# Fitting a nanobody to sporulation protein YabP

The site on sporulation protein YabP from Oscillospiraceae posed a problem of mixed chemistry. Leucine, valine and phenylalanine side chains, spread over strands, loops and a short helix, lay among charged residues and exposed backbone. A binder had to cover the greasy parts without stranding polar groups away from water.

Target sequence, possibly one domain of the protein: MNENNIQTKPHNVIIDNRRKMELTGVRDVSGFDEQTVSLITEMGGLVIKGTGLHITRLSLDTGDVTVEGNVNAMQYTTAGTPSKGIVSKLFR

Starting nanobody (VHH): QVQLQESGGGLVQAGGSLRLSCAASGNIGLILGMGWYRQAPGKEREFVAGITYRGYTDYADSVKGRFTISRDNAKNTVYLQMNSLKPEDTAVYYCAVVVYDPSSRSRIKRYWGQGTQVTVSS

Structure prediction before any mutation:
Amino acid sequence: MNENNIQTKPHNVIIDNRRKMELTGVRDVSGFDEQTVSLITEMGGLVIKGTGLHITRLSLDTGDVTVEGNVNAMQYTTAGTPSKGIVSKLFR
Amino acid sequence: QVQLQESGGGLVQAGGSLRLSCAASGNIGLILGMGWYRQAPGKEREFVAGITYRGYTDYADSVKGRFTISRDNAKNTVYLQMNSLKPEDTAVYYCAVVVYDPSSRSRIKRYWGQGTQVTVSS
Repeated sequence: MNENNIQTKPHNVIIDNRRKMELTGVRDVSGFDEQTVSLITEMGGLVIKGTGLHITRLSLDTGDVTVEGNVNAMQYTTAGTPSKGIVSKLFR
Repeated sequence: QVQLQESGGGLVQAGGSLRLSCAASGNIGLILGMGWYRQAPGKEREFVAGITYRGYTDYADSVKGRFTISRDNAKNTVYLQMNSLKPEDTAVYYCAVVVYDPSSRSRIKRYWGQGTQVTVSS
């Protein structure tokens, strides 16, 4: 990763009533089920926990994602230590 | 609808190499990731390797350091370079593709190939 040339899109998260999340600066989807949405963002890995979660809009070219459902938690993963199995969860 | 074409399997001696290919065609939409699973006789299908839209990769511990996954974005094709093959790698290898499909309830669909046999003799 080239440190002076890596940031092209800001990462923002808007949470509406814990039922809808609008995210920018998303690079990849690394996992998904109705309880967990895992993303790779410009600011690191992001795990969203909840119930009934589903991705209602997805544009990886622009880095925009909308998640709907009951949002219980969101957690960024620690930079510099990739989580094992992060990609395998996309395939299950 | 997405169709998957696997190729590159065969018979090889232990210590040898094979390169698998899988091309996705049809009404593909947005590919979130591509990867490989394998199934040996009498065993459950297991994850081998995967690569995401932006090229992040993951490998099963049993193949790490020996197998390399790559993708040709222009051709919607995933490759698996398999080096230092062992008899334990003998299996049917299945290509998998995960797509975003806005018509489904979860909006994510998974497709599987028909498999290609890899046999590693001692």

Numbering runs sequentially along each chain and follows no antibody scheme. Every replacement was in the binder, and the starting design was the first lead. All structures and binding effects here were computed, and none should be taken as an experimental finding.

## 1. Thr52 and Tyr56

The predicted effect of Thr52 to Ile and Tyr56 to Phe on binding was about neutral, and the current lead stayed. Ile52 gave up threonine's hydrogen bond to target Asp28 but reached target Leu90, while Phe56 no longer rested on target Ile40. New nonpolar contact may have offset the losses.

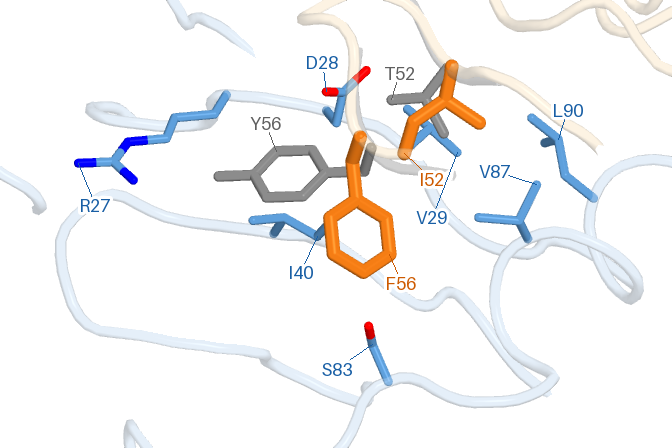
Thr52 to Ile and Tyr56 to Phe near target Asp28, Ile40, Val87 and Leu90, with old side chains gray, new ones orange and target residues blue. Throughout, dashed lines are the polar contacts of just the one model drawn; the description keeps to bonds found in a majority of the models.

## 2. Tyr53, Thr57 and Ser106

With Tyr53 to Ser, Thr57 to Asn and Ser106 to Thr, modelled binding dropped sharply, and no reliable complex emerged. Tyr53 had lain against target Leu60, its backbone hydrogen-bonded to target Asp28, whereas the other two only grazed the target. Losing the ring was the likeliest cause, though it was not tested alone.

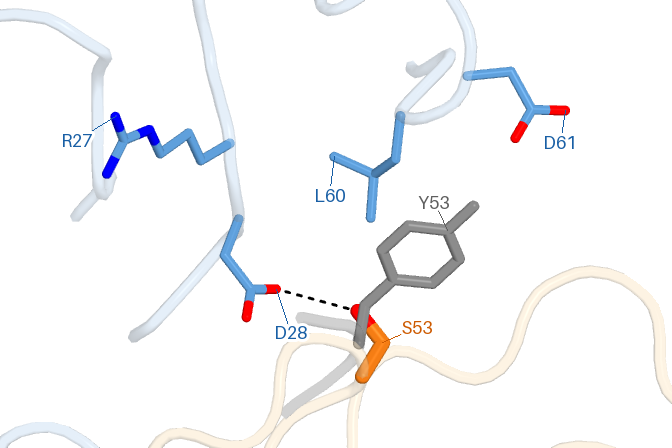
Tyr53 to Ser near target Asp28, Leu60 and Asp61.

## 3. Leu32, Tyr53 and Arg107

After Leu32 to Gln, Tyr53 to Trp and Arg107 to Tyr, the predicted association seemed to deteriorate severely, leaving no trustworthy pose. Leu32 had sat against target Leu58 and Leu90, poor neighbours for a polar amide. Tryptophan may also have been too bulky beside target Leu60. Arg107 had been peripheral.

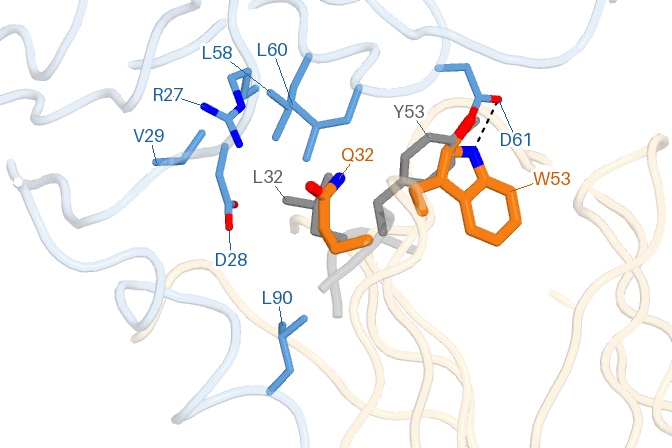
Leu32 to Gln and Tyr53 to Trp near target Asp28, Leu58, Leu60 and Leu90.

## 4. Gly33, Tyr56 and Arg105

The computed effect of Gly33 to Asp, Tyr56 to Asp and Arg105 to Gln was strongly negative, and the binder could not be placed with confidence. Gly33 had been close to target Leu90 and Phe91, and Tyr56 had covered target Ile40. Carboxylates, which are costly to strip of water, probably suited neither spot. Arg105 had had no steady partner.

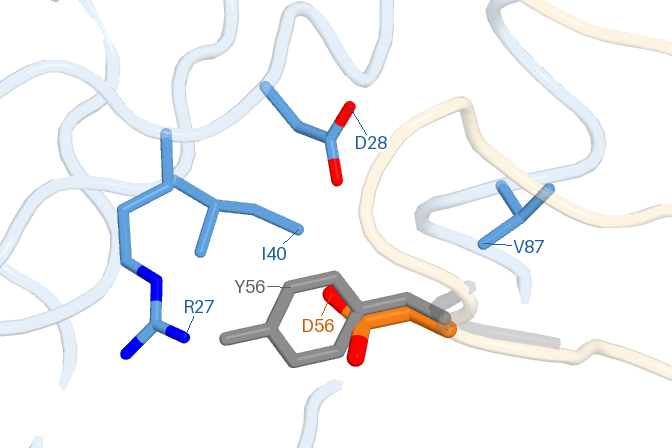
Tyr56 to Asp, laid onto the earlier pose, near target Arg27, Asp28 and Ile40.

## 5. Leu32, Ala96 and Tyr100

On trying Leu32 to Tyr, Ala96 to Trp and Tyr100 to Leu, binding fell steeply in the model, with no dependable pose. Larger rings may have crowded the places where Leu32 met target Leu58 and Leu90 and where Ala96 met target Phe91. Tyr100 had spread over target Ile55, Arg57 and Leu58, a surface leucine might cover less well.

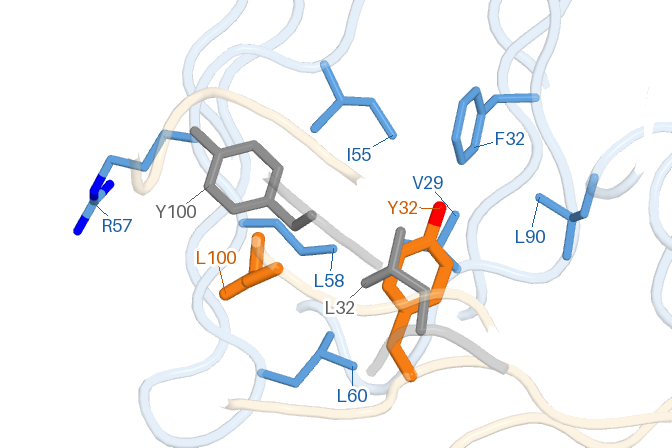
Leu32 to Tyr and Tyr100 to Leu near target Ile55, Arg57, Leu58 and Leu90.

## 6. Leu32 and Asp101

With Leu32 to Ile and Asp101 to Asn, the modelled association seemed to improve, and this mutant became the current lead. Ile32 kept target Leu58 but let go of target Leu90, and position 101 had no steady contact in either form. Binder Tyr100 gained a hydrogen bond to the backbone of target Leu58, and binder Ile108 reached target Ile55. The benefit may have come indirectly, through a resettled CDR3 loop.

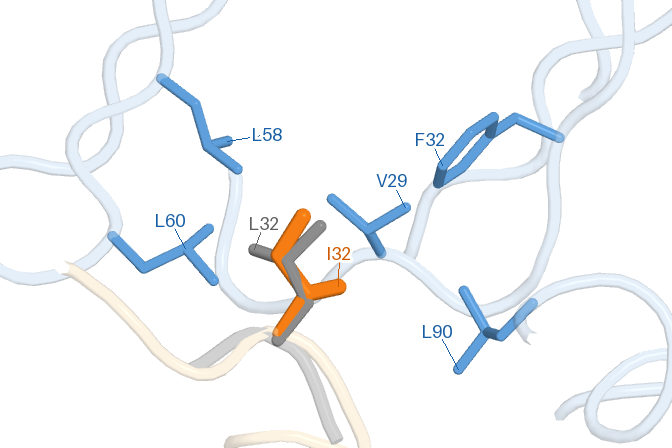
Leu32 to Ile near target Leu58, Leu60 and Leu90.

## 7. Leu30, Arg54 and Arg110

The predicted effect of Leu30 to Ile, Arg54 to Met and Arg110 to Trp was strongly negative. Ile30 only brushed target Leu58 and Leu60, which leucine had covered. Met54 kept the backbone bond to target Asp28 but lost arginine's hydrogen bonds to the backbone of target Arg27 and Leu60. Trp110 stayed on target Phe91 and Arg92 but lost its backbone partners. Any of these losses could have mattered.

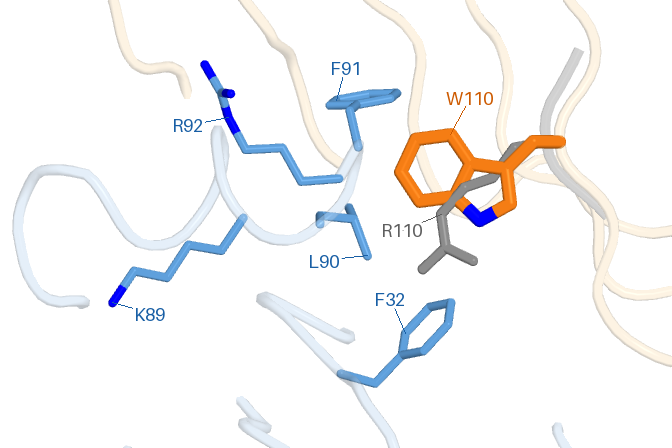
Arg110 to Trp near target Phe32, Leu90, Phe91 and Arg92.

## 8. Thr52 and Ala96

When Thr52 to Lys and Ala96 to Trp were tried, computed binding dropped. Lys52 hydrogen-bonded to target Ser30 in place of Asp28, and both new side chains reached target Leu90 and Phe91. However, binder Tyr53 lost its backbone bond to target Asp28, and binder Tyr37 left target Phe91. The added bulk apparently displaced existing contacts.

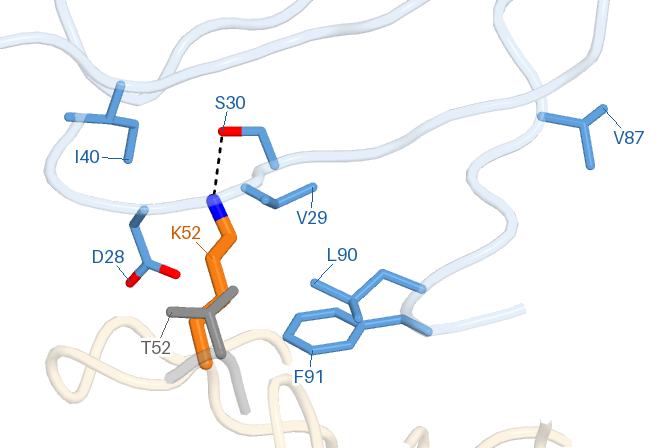
Thr52 to Lys near target Asp28, Ser30, Leu90 and Phe91.

## 9. Ile32 and Tyr53

With Ile32 to Leu and Tyr53 to Gly, the predicted association deteriorated badly, and no credible pose remained. Leu32 had been tolerated in the starting design, so suspicion fell on Gly53. It removed a ring that lay on target Leu60 and hydrogen-bonded to target Asp61, and it may have loosened the CDR2 backbone.

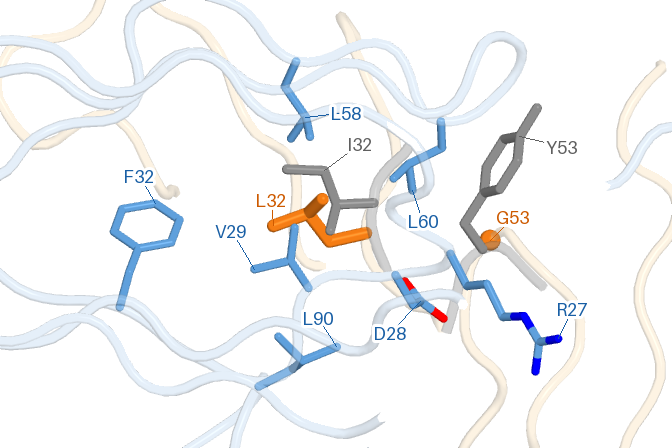
Ile32 to Leu and Tyr53 to Gly near target Asp28, Leu58 and Leu60.

## 10. Gly33, Val98 and Tyr100

The modelled effect of Gly33 to Leu, Val98 to Met and Tyr100 to Glu was negative. Leu33 gained target Leu90, but Met98 lost target Phe91 while keeping Phe32 and Leu90. Glu100 gave up tyrosine's packing on target Arg57 and Leu58 and its bonds to the strand backbone. A flexible acid was probably a poor substitute for a flat ring.

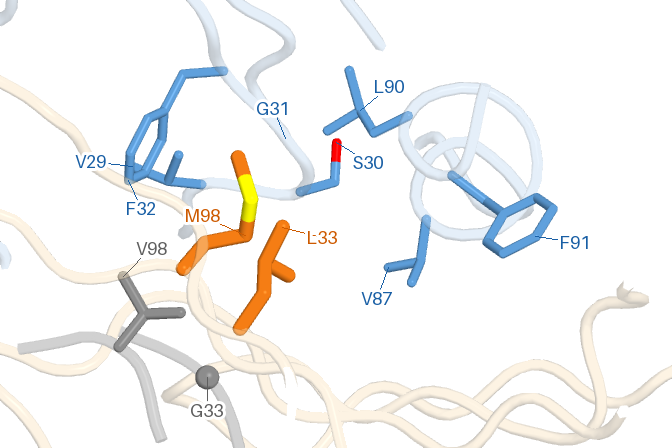
Val98 to Met and Gly33 to Leu near target Phe32, Leu90 and Phe91.

## 11. Arg54 and Val98

Trying Arg54 to Lys and Val98 to Asp lowered binding, according to the model. Lys54 kept the charge and the contact with target Asp28, but not the guanidinium's hydrogen bonds to the backbone of target Arg27 and Leu60. Asp98 largely withdrew from target Phe32, Leu90 and Phe91, as might be expected of a charge among hydrocarbons.

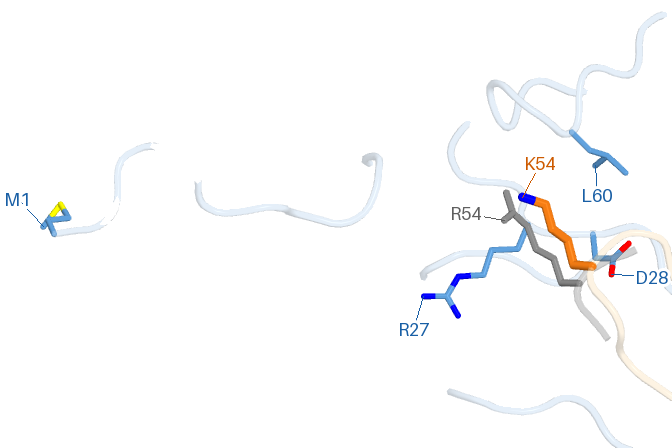
Arg54 to Lys near target Arg27, Asp28 and Leu60.

## 12. Tyr53 and Val98

With Tyr53 to Ala and Val98 to Leu, the computed association seemed to weaken. Ala53 only skimmed target Asp28 and Leu60 and lost the hydrogen bonds to target Asp28 and Asp61. Leu98 held target Leu90 and Phe91 but lost Phe32. A pose survived without the tyrosine, though its loss again accompanied a setback.

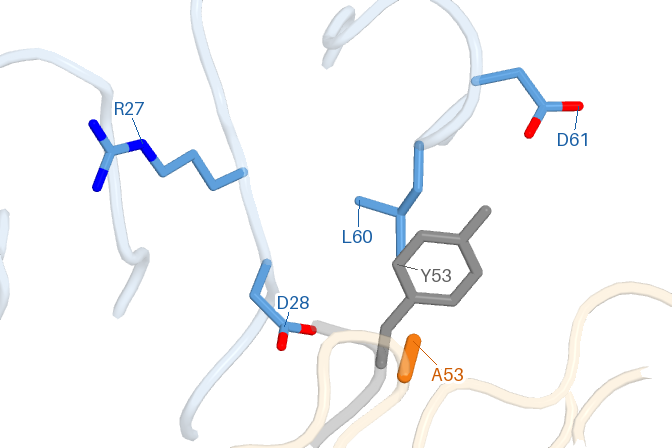
Tyr53 to Ala near target Asp28, Leu60 and Asp61.

## 13. Gly33 and Gly35

The predicted effect of Gly33 to Arg and Gly35 to Glu was negative. Arg33 reached target Val87 and Phe91, while Glu35 remained at the fringe of Phe91. Binder Tyr37 lost its packing on target Phe91, and binder Ile32 left target Leu58. The glycines may have provided room for the target helix, which long charged side chains took away.

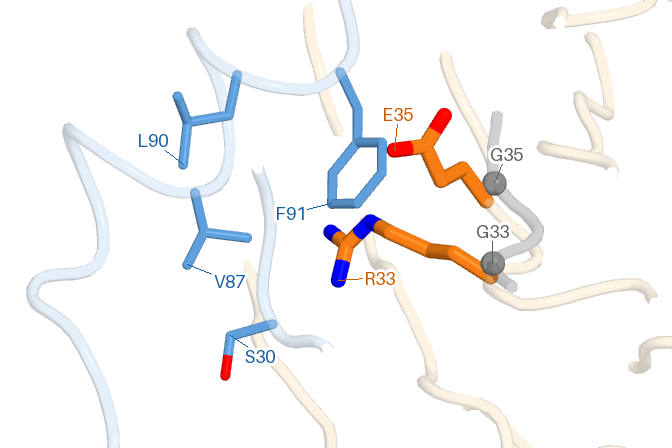
Gly33 to Arg and Gly35 to Glu near target Val87, Leu90 and Phe91.

## 14. Val98, Ser104 and Arg107

With Val98 to Ile, Ser104 to Leu and Arg107 to Pro in place, modelled binding rose, and all three entered the current lead. Ile98 kept target Phe32, Leu90 and Phe91, offering them a little more hydrocarbon. Leu104 had no steady contact, and Pro107 gave up arginine's hydrogen bond to the backbone of target Thr56. Fuller packing or a stiffer CDR3 could have helped, but the contacts did not settle which.

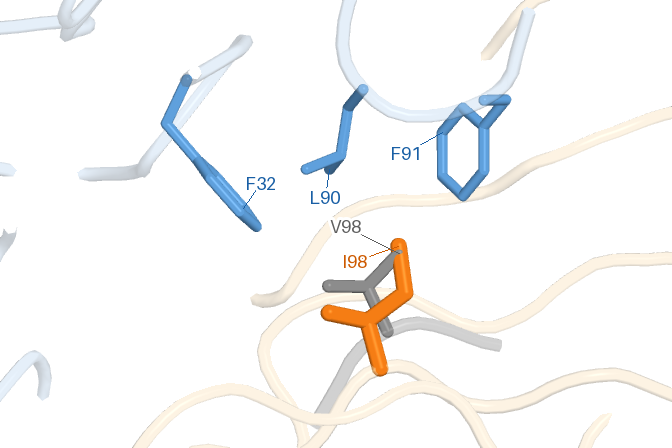
Val98 to Ile near target Phe32, Leu90 and Phe91.

## 15. Met34, Tyr100 and Ser103

With Met34 to Glu, Tyr100 to Phe and Ser103 to Arg, the predicted association seemed to hold, and the current lead was unchanged. Phe100 lost the hydrogen bond to the backbone of target Thr56 but lay along target Ile55 through Leu58, suggesting that the ring mattered more than its hydroxyl. Positions 34 and 103 made little or no contact in either form.

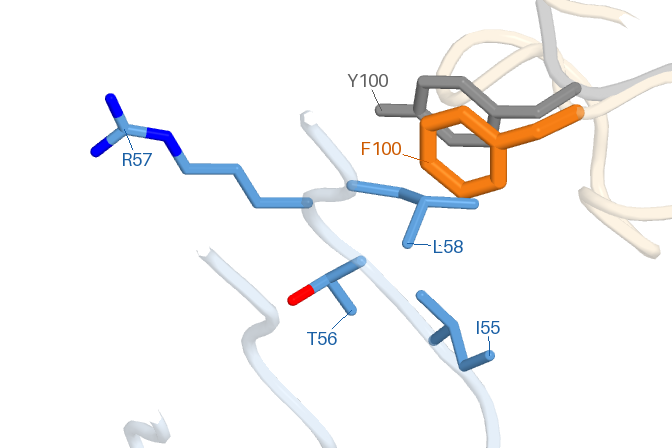
Tyr100 to Phe near target Ile55, Thr56, Arg57 and Leu58.

## 16. Leu30 and Thr52

The computed effect of Leu30 to Ile and Thr52 to Met was strongly negative. As in mutant 7, Ile30 lost leucine's hold on target Leu58 and Leu60, perhaps because it branches closer to the backbone. Met52 reached target Ser30 and Ile40 but gave up target Phe91 and the hydrogen bond to target Asp28.

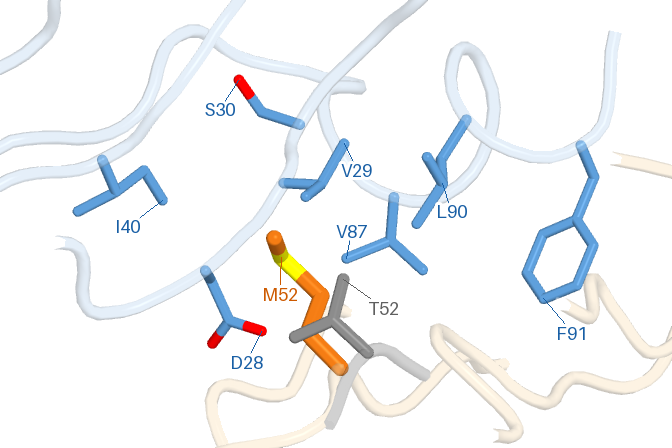
Thr52 to Met near target Asp28, Ser30, Ile40 and Val87.

## 17. Tyr100, Ser103 and Lys109

On trying Tyr100 to Phe, Ser103 to Arg and Lys109 to Pro, binding fell sharply in the model, with no reliable pose. The first two had been tolerated in mutant 15, which pointed to Pro109. Lys109 had made no steady target contact, so proline may have acted by distorting the CDR3 backbone.

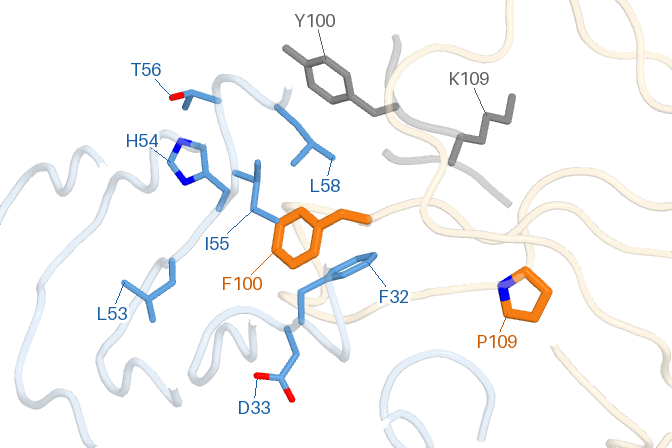
Tyr100 to Phe and Lys109 to Pro, laid onto the earlier pose, near target Phe32, Ile55 and Leu58.

## 18. Met34, Tyr100 and Arg110

With Met34 to Glu, Tyr100 to Phe and Arg110 to Asp, the modelled association deteriorated markedly. Phe100 lay as in mutant 15, and Glu34 still only grazed target Phe91. Asp110 lost arginine's hydrogen bond to the backbone of target Leu90. The binder's framework also shifted: Tyr37 traded its hydrogen bond to target Phe91 for packing, and Phe47 moved from target Phe91 and Arg92 to Ser88.

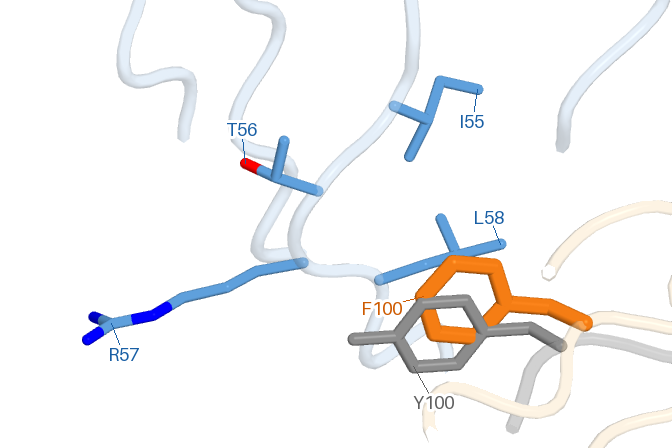
Tyr100 to Phe beside the target strand from Ile55 to Leu58.

## 19. Val99, Tyr100 and Arg110

The predicted effect of Val99 to Ile, Tyr100 to Phe and Arg110 to Asp was positive, and this mutant became the current lead. Phe100 covered target Ile55, Arg57 and Leu58, while Ile99 and Asp110 had no steady partners. Binder Arg105 newly reached target Glu34 and His54, and binder Pro107 met target Phe32, suggesting a repositioned CDR3.

Mutant 18 differed only in having Glu34 and Val99, so Asp110 alone could not explain that decline. Position 34 usually faces a nanobody's core, and a charge there may have been tolerable in mutant 15 but not alongside Asp110. Ile99 may also have helped shape the loop.

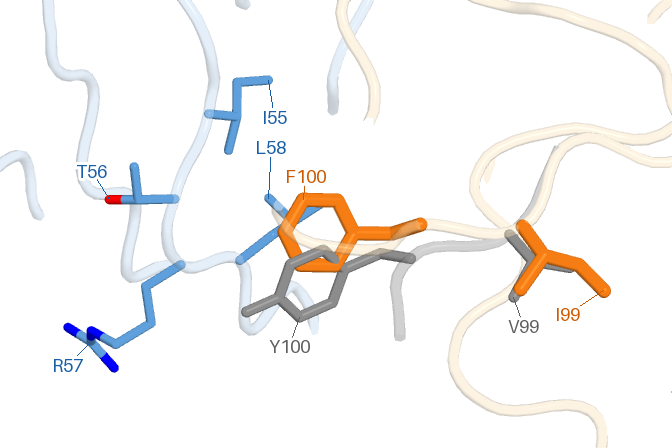
Tyr100 to Phe and Val99 to Ile near target Ile55, Arg57 and Leu58.

## What the predictions favor

Mutant 19 was the best design overall, combining the replacements of mutants 6, 14 and 19. Its predicted binding was far better than that of the starting design, and its interface was modelled with confidence.

Final sequence: QVQLQESGGGLVQAGGSLRLSCAASGNIGLIIGMGWYRQAPGKEREFVAGITYRGYTDYADSVKGRFTISRDNAKNTVYLQMNSLKPEDTAVYYCAVIIFNPSLRSPIKDYWGQGTQVTVSS

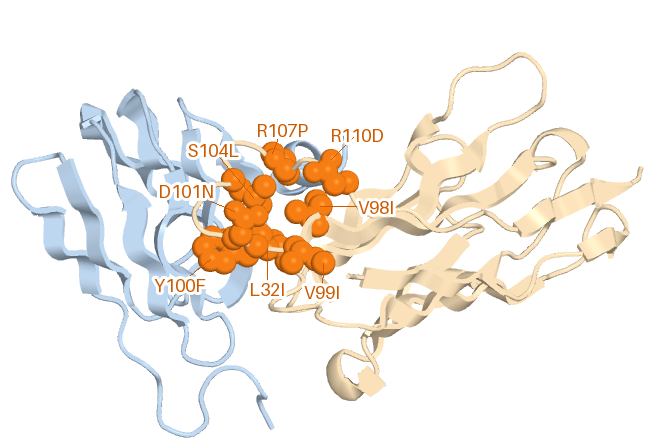
The final complex, with the target pale blue, the binder pale orange and side chains that differ from the start as orange spheres.

Since replacements always came in groups, these preferences remain inferences. The predictions favored nonpolar cover for the target's Leu90 and Phe91, supplied by binder Ile32, Ile98 and framework Phe47, with Tyr37 hydrogen-bonding to the Phe91 backbone. Along the target's Ile55 to Leu60, they favored leucine at binder position 30 and an aromatic ring, tyrosine or phenylalanine, at 100.

Around target Asp28, they favored a compact residue at binder position 52 (threonine, with isoleucine tolerated), tyrosine at 53, arginine at 54 to bond with the target backbone, and a ring at 56. At the rim, binder Asp58 formed a salt bridge with target Arg92, while binder Leu104 and Pro107 covered target Phe32.

The predictions argued against placing charges at binder positions 33, 35, 56, 98 or 100, filling the space left by Gly33 and Gly35, putting long side chains at 52, replacing Leu30 or Tyr53, and adding proline at 109. Glutamate at 34 was risky. Overall, this target's modelled preference was for modest nonpolar adjustments that preserved the hydrogen bonds to its Asp28.